A tryptophan sits midway along a β-strand of the target, a RidA family protein, with arginines just before it, a phenylalanine two places on, and a helix nearby. This is the site for a 67-residue minibinder.

Target sequence: MDRDGSNGEGDPGGWWGNGARTLLAGSAGAPDRRWVFVSGTSGFDAERRMMAGDVEEQARQTLRNIRRTLRRSEADLSDVVRMRVYLADAADFPRVQPILAEEFRDRPPVGTTMVCPLADPGVRIEIEVTARC

Starting binder: SVEEFEIDELGDLEINFEGVVLNIRVPLDPDADEYIFIHNDHFTGDAIIVTIRRLADGRYRVRIRRE

Every structure and outcome here is a computational prediction, and none has been measured in a laboratory.

The binder's fourth strand pairs with the target's strand, with binder residues Asp33, Glu34, Ile36 and Ile38 making backbone hydrogen bonds to the target from Arg33 to Ser39. On one face, binder Tyr35 and Phe37 meet target Trp35 and Phe37. On the other, the isoleucines rest against the target's Val36, Val38 and helix. All mutations are in the binder, and each design is built from and compared with the reference, the best design so far.

## Design 1

Mutating aspartate 29 to lysine, isoleucine 36 to tyrosine and arginine 53 to valine is predicted to weaken binding greatly. No reliable pose emerges. Binder Asp29 had a hydrogen bond to target Trp35 and a salt bridge to target Arg132, which lysine might repel, but its effect cannot be separated from the others.

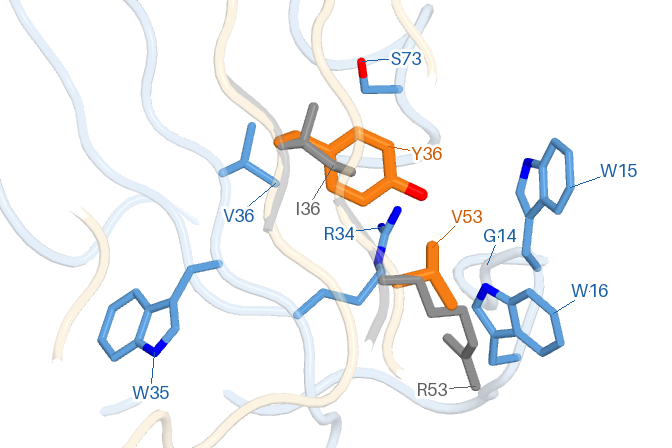
Isoleucine 36 to tyrosine and arginine 53 to valine, overlaid on the earlier pose, with old side chains gray, new ones orange, and target residues including Trp15, Val36 and Ser73 blue. The close-ups each come from a single predicted structure, whose polar contacts are dashed; only those that persist from model to model count as bonds in the text.

## Design 2

With proline 30 to alanine, aspartate 33 to alanine and glutamate 34 to aspartate, predicted affinity decreases. The binder cannot be placed with confidence. In the reference, the two acids pair with target Arg33 and Arg34, so removing the charge at binder position 33 is a plausible cost.

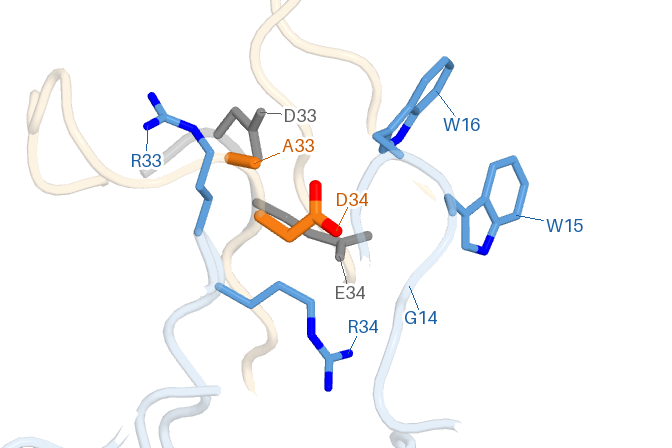
Aspartate 33 to alanine and glutamate 34 to aspartate, overlaid on the earlier pose near target Arg33 and Arg34.

## Design 3

Changing tyrosine 35 to tryptophan and isoleucine 36 to tryptophan leaves predicted affinity about the same. Binder Trp35 still meets target Trp35, and binder Trp36 extends to target Arg34 and Arg72. However, the pose shifts and binder Ile38 leaves target Val38, so gains and losses may cancel.

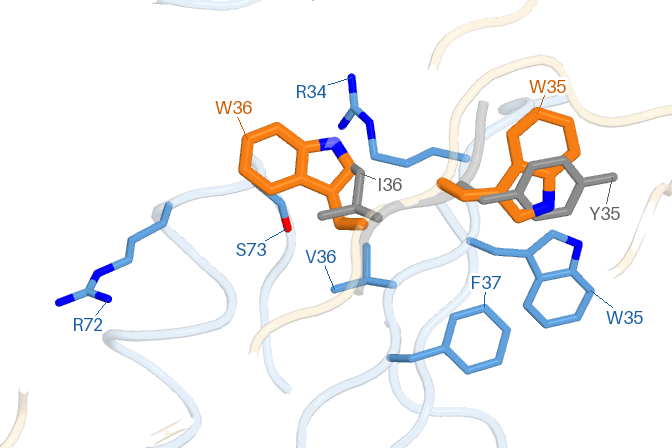
Tyrosine 35 and isoleucine 36 to tryptophan, with target Trp35, Val36 and Arg72.

## Design 4

Alanine 32 to valine with leucine 55 to tyrosine is computed to be neutral. The valine settles against target Trp35, and the tyrosine grazes target Trp15. The binder moves, its Pro27 leaving target Phe37 and its Asp29 losing target Trp35 and Arg132; the new packing may compensate.

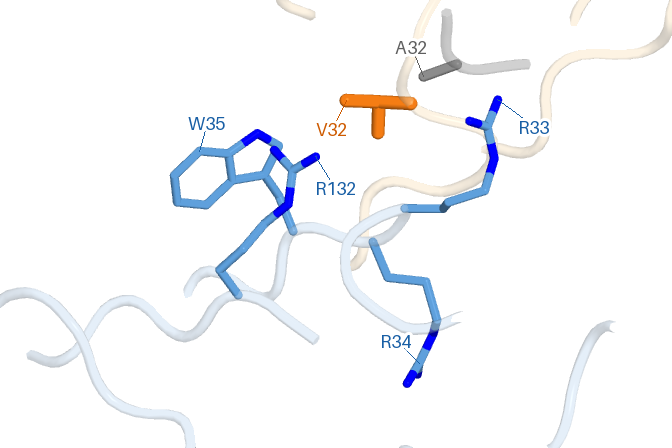
Alanine 32 to valine, with target Arg33, Trp35 and Arg132.

## Design 5

Glutamate 34 to aspartate and isoleucine 38 to tyrosine make little difference to predicted binding. The shorter acid keeps its salt bridge to target Arg34. The tyrosine reaches target Val36 and Arg72 and hydrogen-bonds to target Ser73, which binder Ile36 no longer touches.

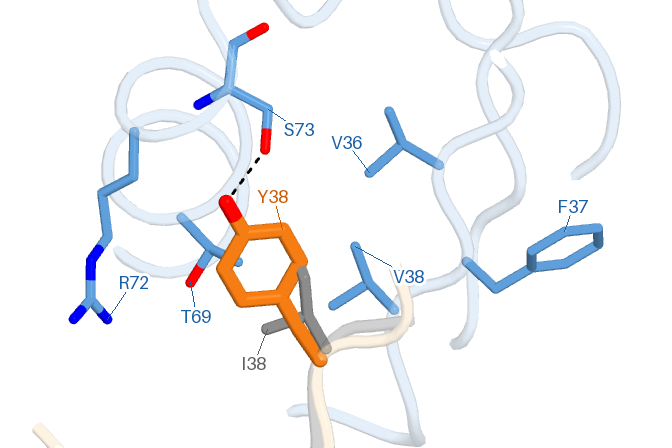
Isoleucine 38 to tyrosine, with target Val38, Thr69 and Ser73.

## Design 6

After isoleucine 38 to leucine and leucine 55 to glycine, predicted affinity is essentially unchanged. Binder Leu38 preserves the strand pairing and adds target Val36 to its neighbors, suggesting a hydrophobic site tolerant of shape. Binder position 55 makes no lasting contact either way.

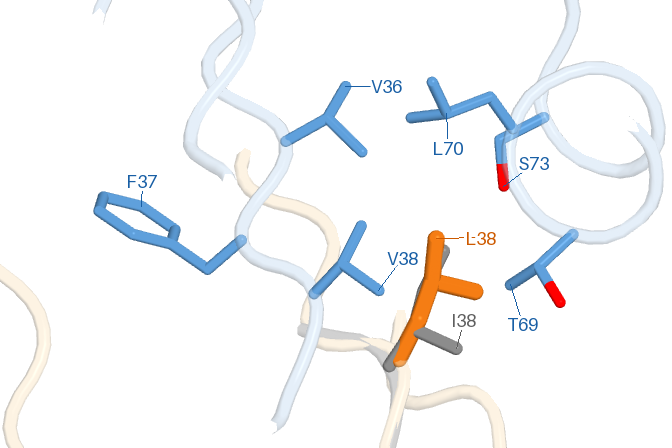
Isoleucine 38 to leucine, with target Val36, Val38 and Thr69.

## Design 7

Proline 30 to isoleucine with tyrosine 35 to glycine is computed to be unfavorable. The pose becomes uncertain. Glycine removes the ring that lay against target Trp35 and generally destabilizes strands, making it the likelier culprit, though the proline may have helped shape its loop.

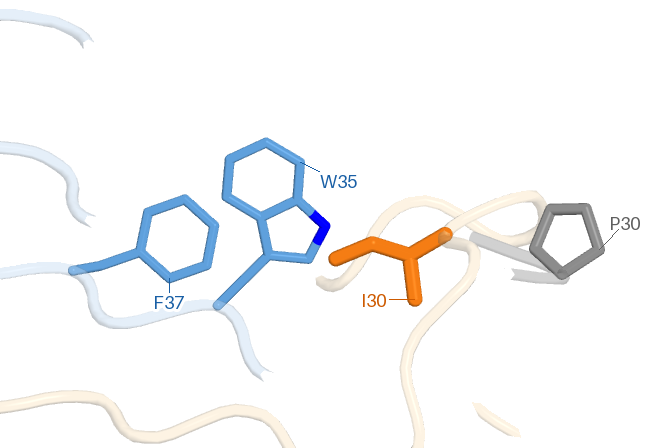
Proline 30 to isoleucine, overlaid on the earlier pose near target Trp35 and Phe37.

## Design 8

Mutating tyrosine 35 to phenylalanine, histidine 42 to glutamine and isoleucine 52 to valine is predicted to strengthen binding greatly, and this becomes the reference. Binder Phe35 stays on target Trp35, while binder Val52 has no stable contact. The histidine touched target Gly40, Asp120 and Glu126; glutamine instead lies against target Ser42 and hydrogen-bonds to it. Binder Ile38 also gains target Val36, and binder Asn40 bonds to target Thr69. A better loop fit is plausible, but no mutation is isolated.

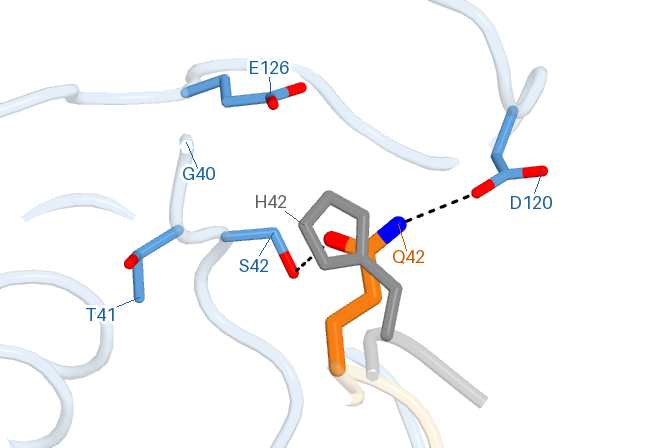
Histidine 42 to glutamine, with target Gly40, Ser42 and Asp120.

## Design 9

With proline 27 to methionine and phenylalanine 43 to methionine, predicted affinity decreases. Binder position 27 loses target Phe37. Binder Phe43 rested on target Phe44 and Asp120, whereas methionine only brushes that phenylalanine. Flexible chains seem poor substitutes for these rings.

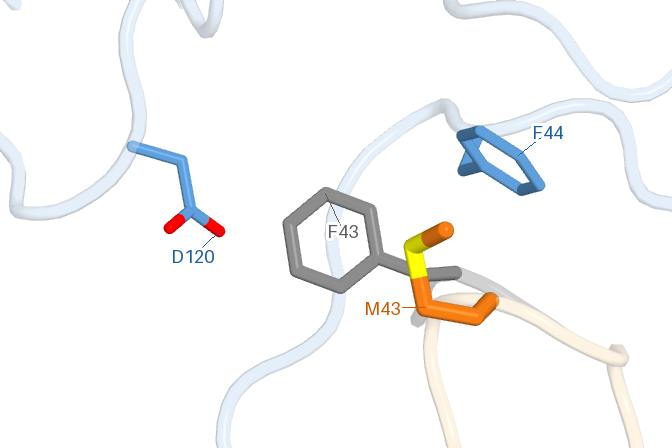
Phenylalanine 43 to methionine, with target Phe44 and Asp120.

## Design 10

Proline 27 to serine, alanine 32 to leucine and alanine 47 to leucine are together computed to be strongly unfavorable. Without a trustworthy pose, the cause is unclear. Serine may forfeit the proline's contact with target Phe37, and the leucines may crowd places where alanine just reached the target.

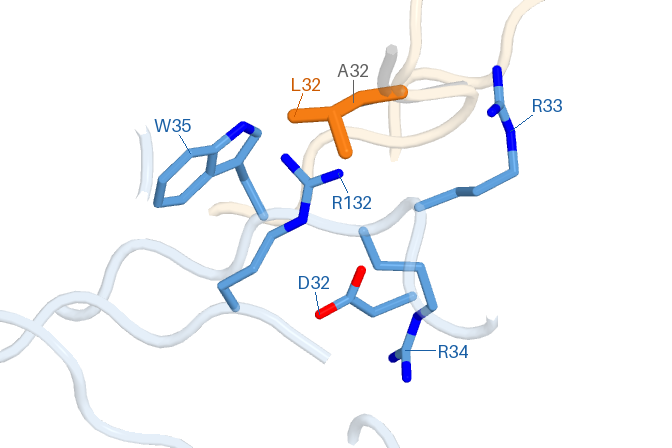
Alanine 32 to leucine, overlaid on the earlier pose near target Arg33, Trp35 and Arg132.

## Design 11

Changing phenylalanine 35 to tryptophan and glutamate 67 to aspartate is predicted to weaken binding. The larger ring still touches target Trp35, and the shorter acid still pairs with target Arg72, so the contacts do not explain the decline.

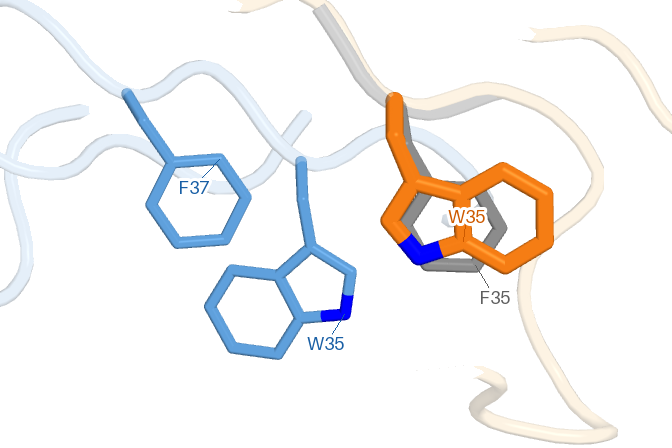
Phenylalanine 35 to tryptophan near target Trp35 and Phe37, with the old binder overlaid on the new pose.

## Design 12

After phenylalanine 37 to tryptophan and isoleucine 49 to methionine, predicted affinity decreases. Both keep their partners, target Phe37 and Arg72 respectively. Binder Asp31 loses a backbone hydrogen bond to target Arg33, but binder Arg54 also escapes that arginine's like charge, leaving no clear explanation.

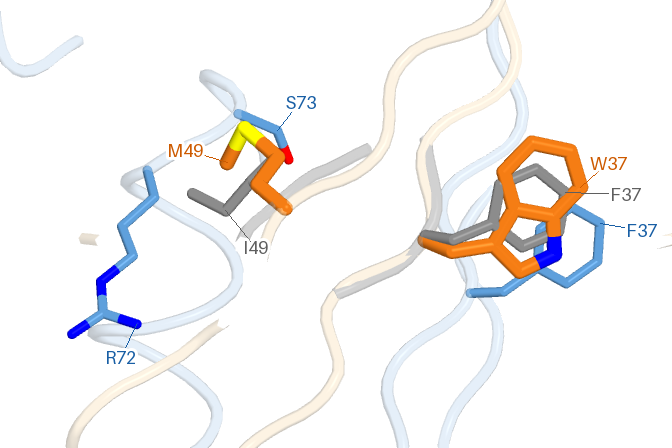
Phenylalanine 37 to tryptophan and isoleucine 49 to methionine, with target Phe37 and Arg72.

## Design 13

Arginine 25 to threonine with asparagine 40 to proline is computed to be favorable, and both are carried forward. Binder position 25 has no persistent contact. Proline trades hydrogen bonds to target Ser39, Thr41 and Thr69 for packing against target Val38. In the shifted pose, binder His39 meets target Ser39 and binder Gln42 meets target Phe44, while binder Glu67 loses its salt bridge. Proline may hold the strand's end in a useful shape.

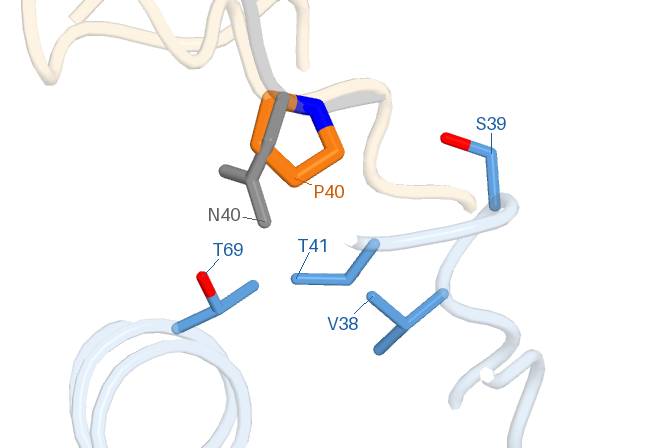
Asparagine 40 to proline near target Val38 and Thr69, with the old binder overlaid on the new pose.

## Design 14

With phenylalanine 37 to alanine, alanine 56 to valine and arginine 61 to glutamate, predicted affinity decreases sharply. Of these binder positions, only 37 consistently touches the target, and alanine there scarcely reaches target Phe37. Lost aromatic packing probably accounts for the decline and the accompanying shift in pose.

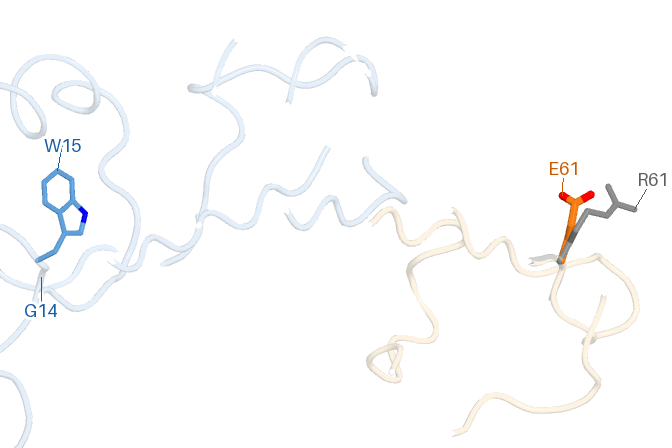
Arginine 61 to glutamate, with target Gly14 and Trp15.

## Design 15

Mutating proline 27 to tryptophan, aspartate 31 to glutamine and phenylalanine 43 to valine is predicted to weaken binding greatly. Tryptophan fails to hold target Phe37, glutamine keeps the backbone hydrogen bonds, and valine offers target Phe44 a smaller surface. Binder Glu34 also loses its salt bridge to target Arg34. These losses may outweigh new contacts made by binder Gln42.

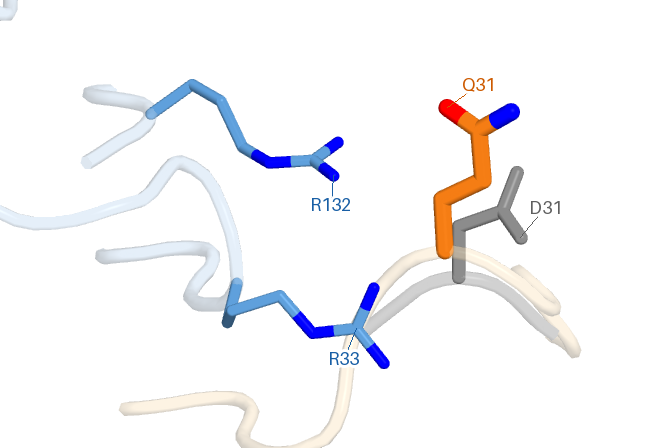
Aspartate 31 to glutamine, with target Arg33 and Arg132.

## Design 16

Alanine 32 to glycine with phenylalanine 43 to methionine is computed to be highly unfavorable. Methionine still touches target Phe44, but the pose shifts, and the binder's acidic loop loses its salt bridge to target Arg132 and backbone hydrogen bonds to target Arg33. Glycine may loosen that loop, though the methionine also appeared in unfavorable design 9.

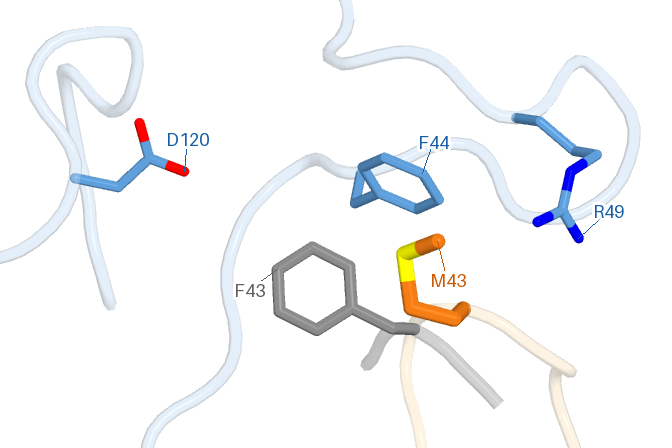
Phenylalanine 43 to methionine, with target Phe44, Arg49 and Asp120.

## Design 17

With histidine 39 to phenylalanine and glutamine 42 to glutamate, predicted affinity increases, giving a new reference. Phenylalanine keeps the contact with target Ser39. Glutamate retains the hydrogen bond to target Ser42 and adds one to its backbone, as suits a strong acceptor. The pose also shifts, bringing binder Ala47 and Ile49 against target Arg72. Either mutation could be responsible.

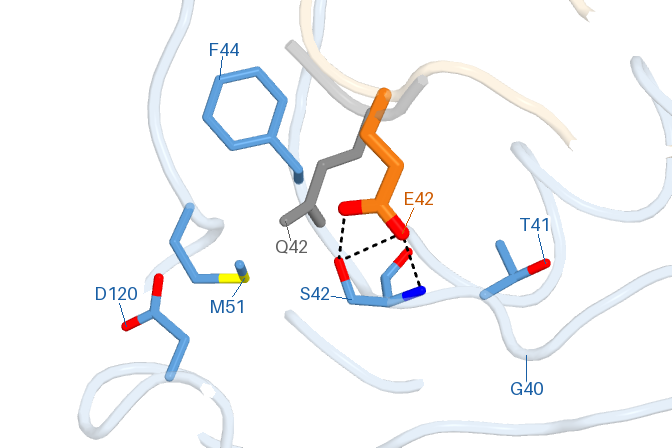
Glutamine 42 to glutamate, with target Thr41, Ser42 and Phe44.

## Design 18

Isoleucine 38 to leucine, arginine 53 to glutamine and arginine 61 to leucine leave predicted affinity about level, so the reference stands. In a shifted pose, binder Leu38 keeps target Val38 and Thr69 but loses target Val36. Binder position 53 gives up a salt bridge to target Asp11, apparently at little cost.

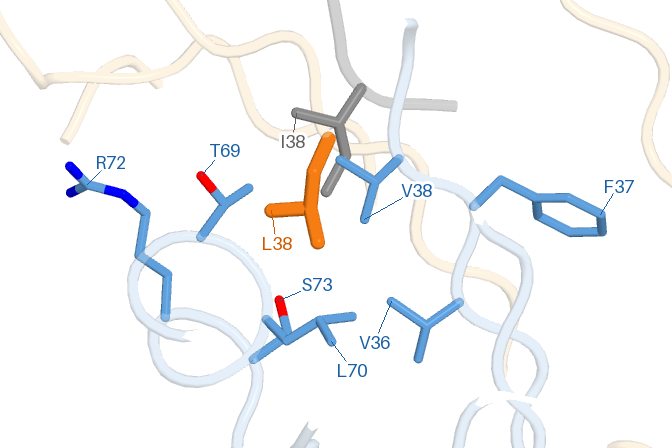
Isoleucine 38 to leucine, with target Val36, Val38 and Thr69.

## What the target wants

The best overall is design 17, which also carries the mutations of designs 8 and 13 and is predicted to bind much more strongly than the start.

Final binder: SVEEFEIDELGDLEINFEGVVLNITVPLDPDADEFIFIFPDEFTGDAIIVTVRRLADGRYRVRIRRE

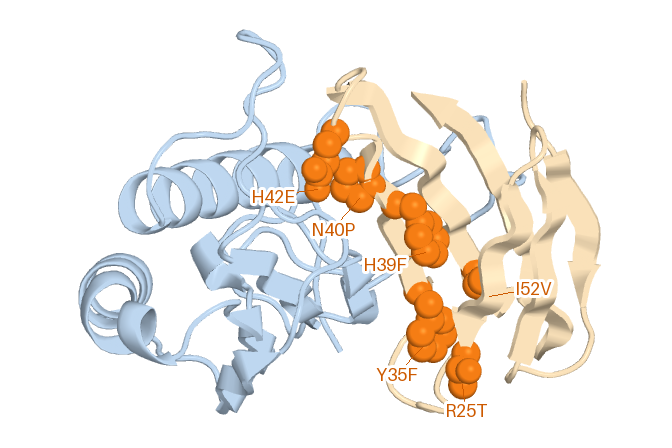
The final complex, with the target pale blue, the binder pale orange, and side chains that differ from the start as orange spheres.

The predictions favor a binder strand that pairs with target Arg33 through Ser39. One face should present aromatic rings to target Trp35 and Phe37, with phenylalanine at binder positions 35 and 37 in the best designs. The other face, at binder positions 36 and 38, accepts several large hydrophobic side chains, with no clear gain over isoleucine.

At one end, the favored binder keeps Pro27 against target Phe37, and acids at positions 29, 33 and 34 facing target arginines. At the other, it has Phe39 and Pro40, then Glu42 to accept hydrogen bonds from target Ser42, and Phe43 to meet target Phe44.

The predictions argue against removing the binder's rings at positions 27, 35, 37 and 43, reversing or removing the charges at 29 and 33, or putting glycine or leucine at 32. Because every design combines mutations, each of these preferences remains an inference.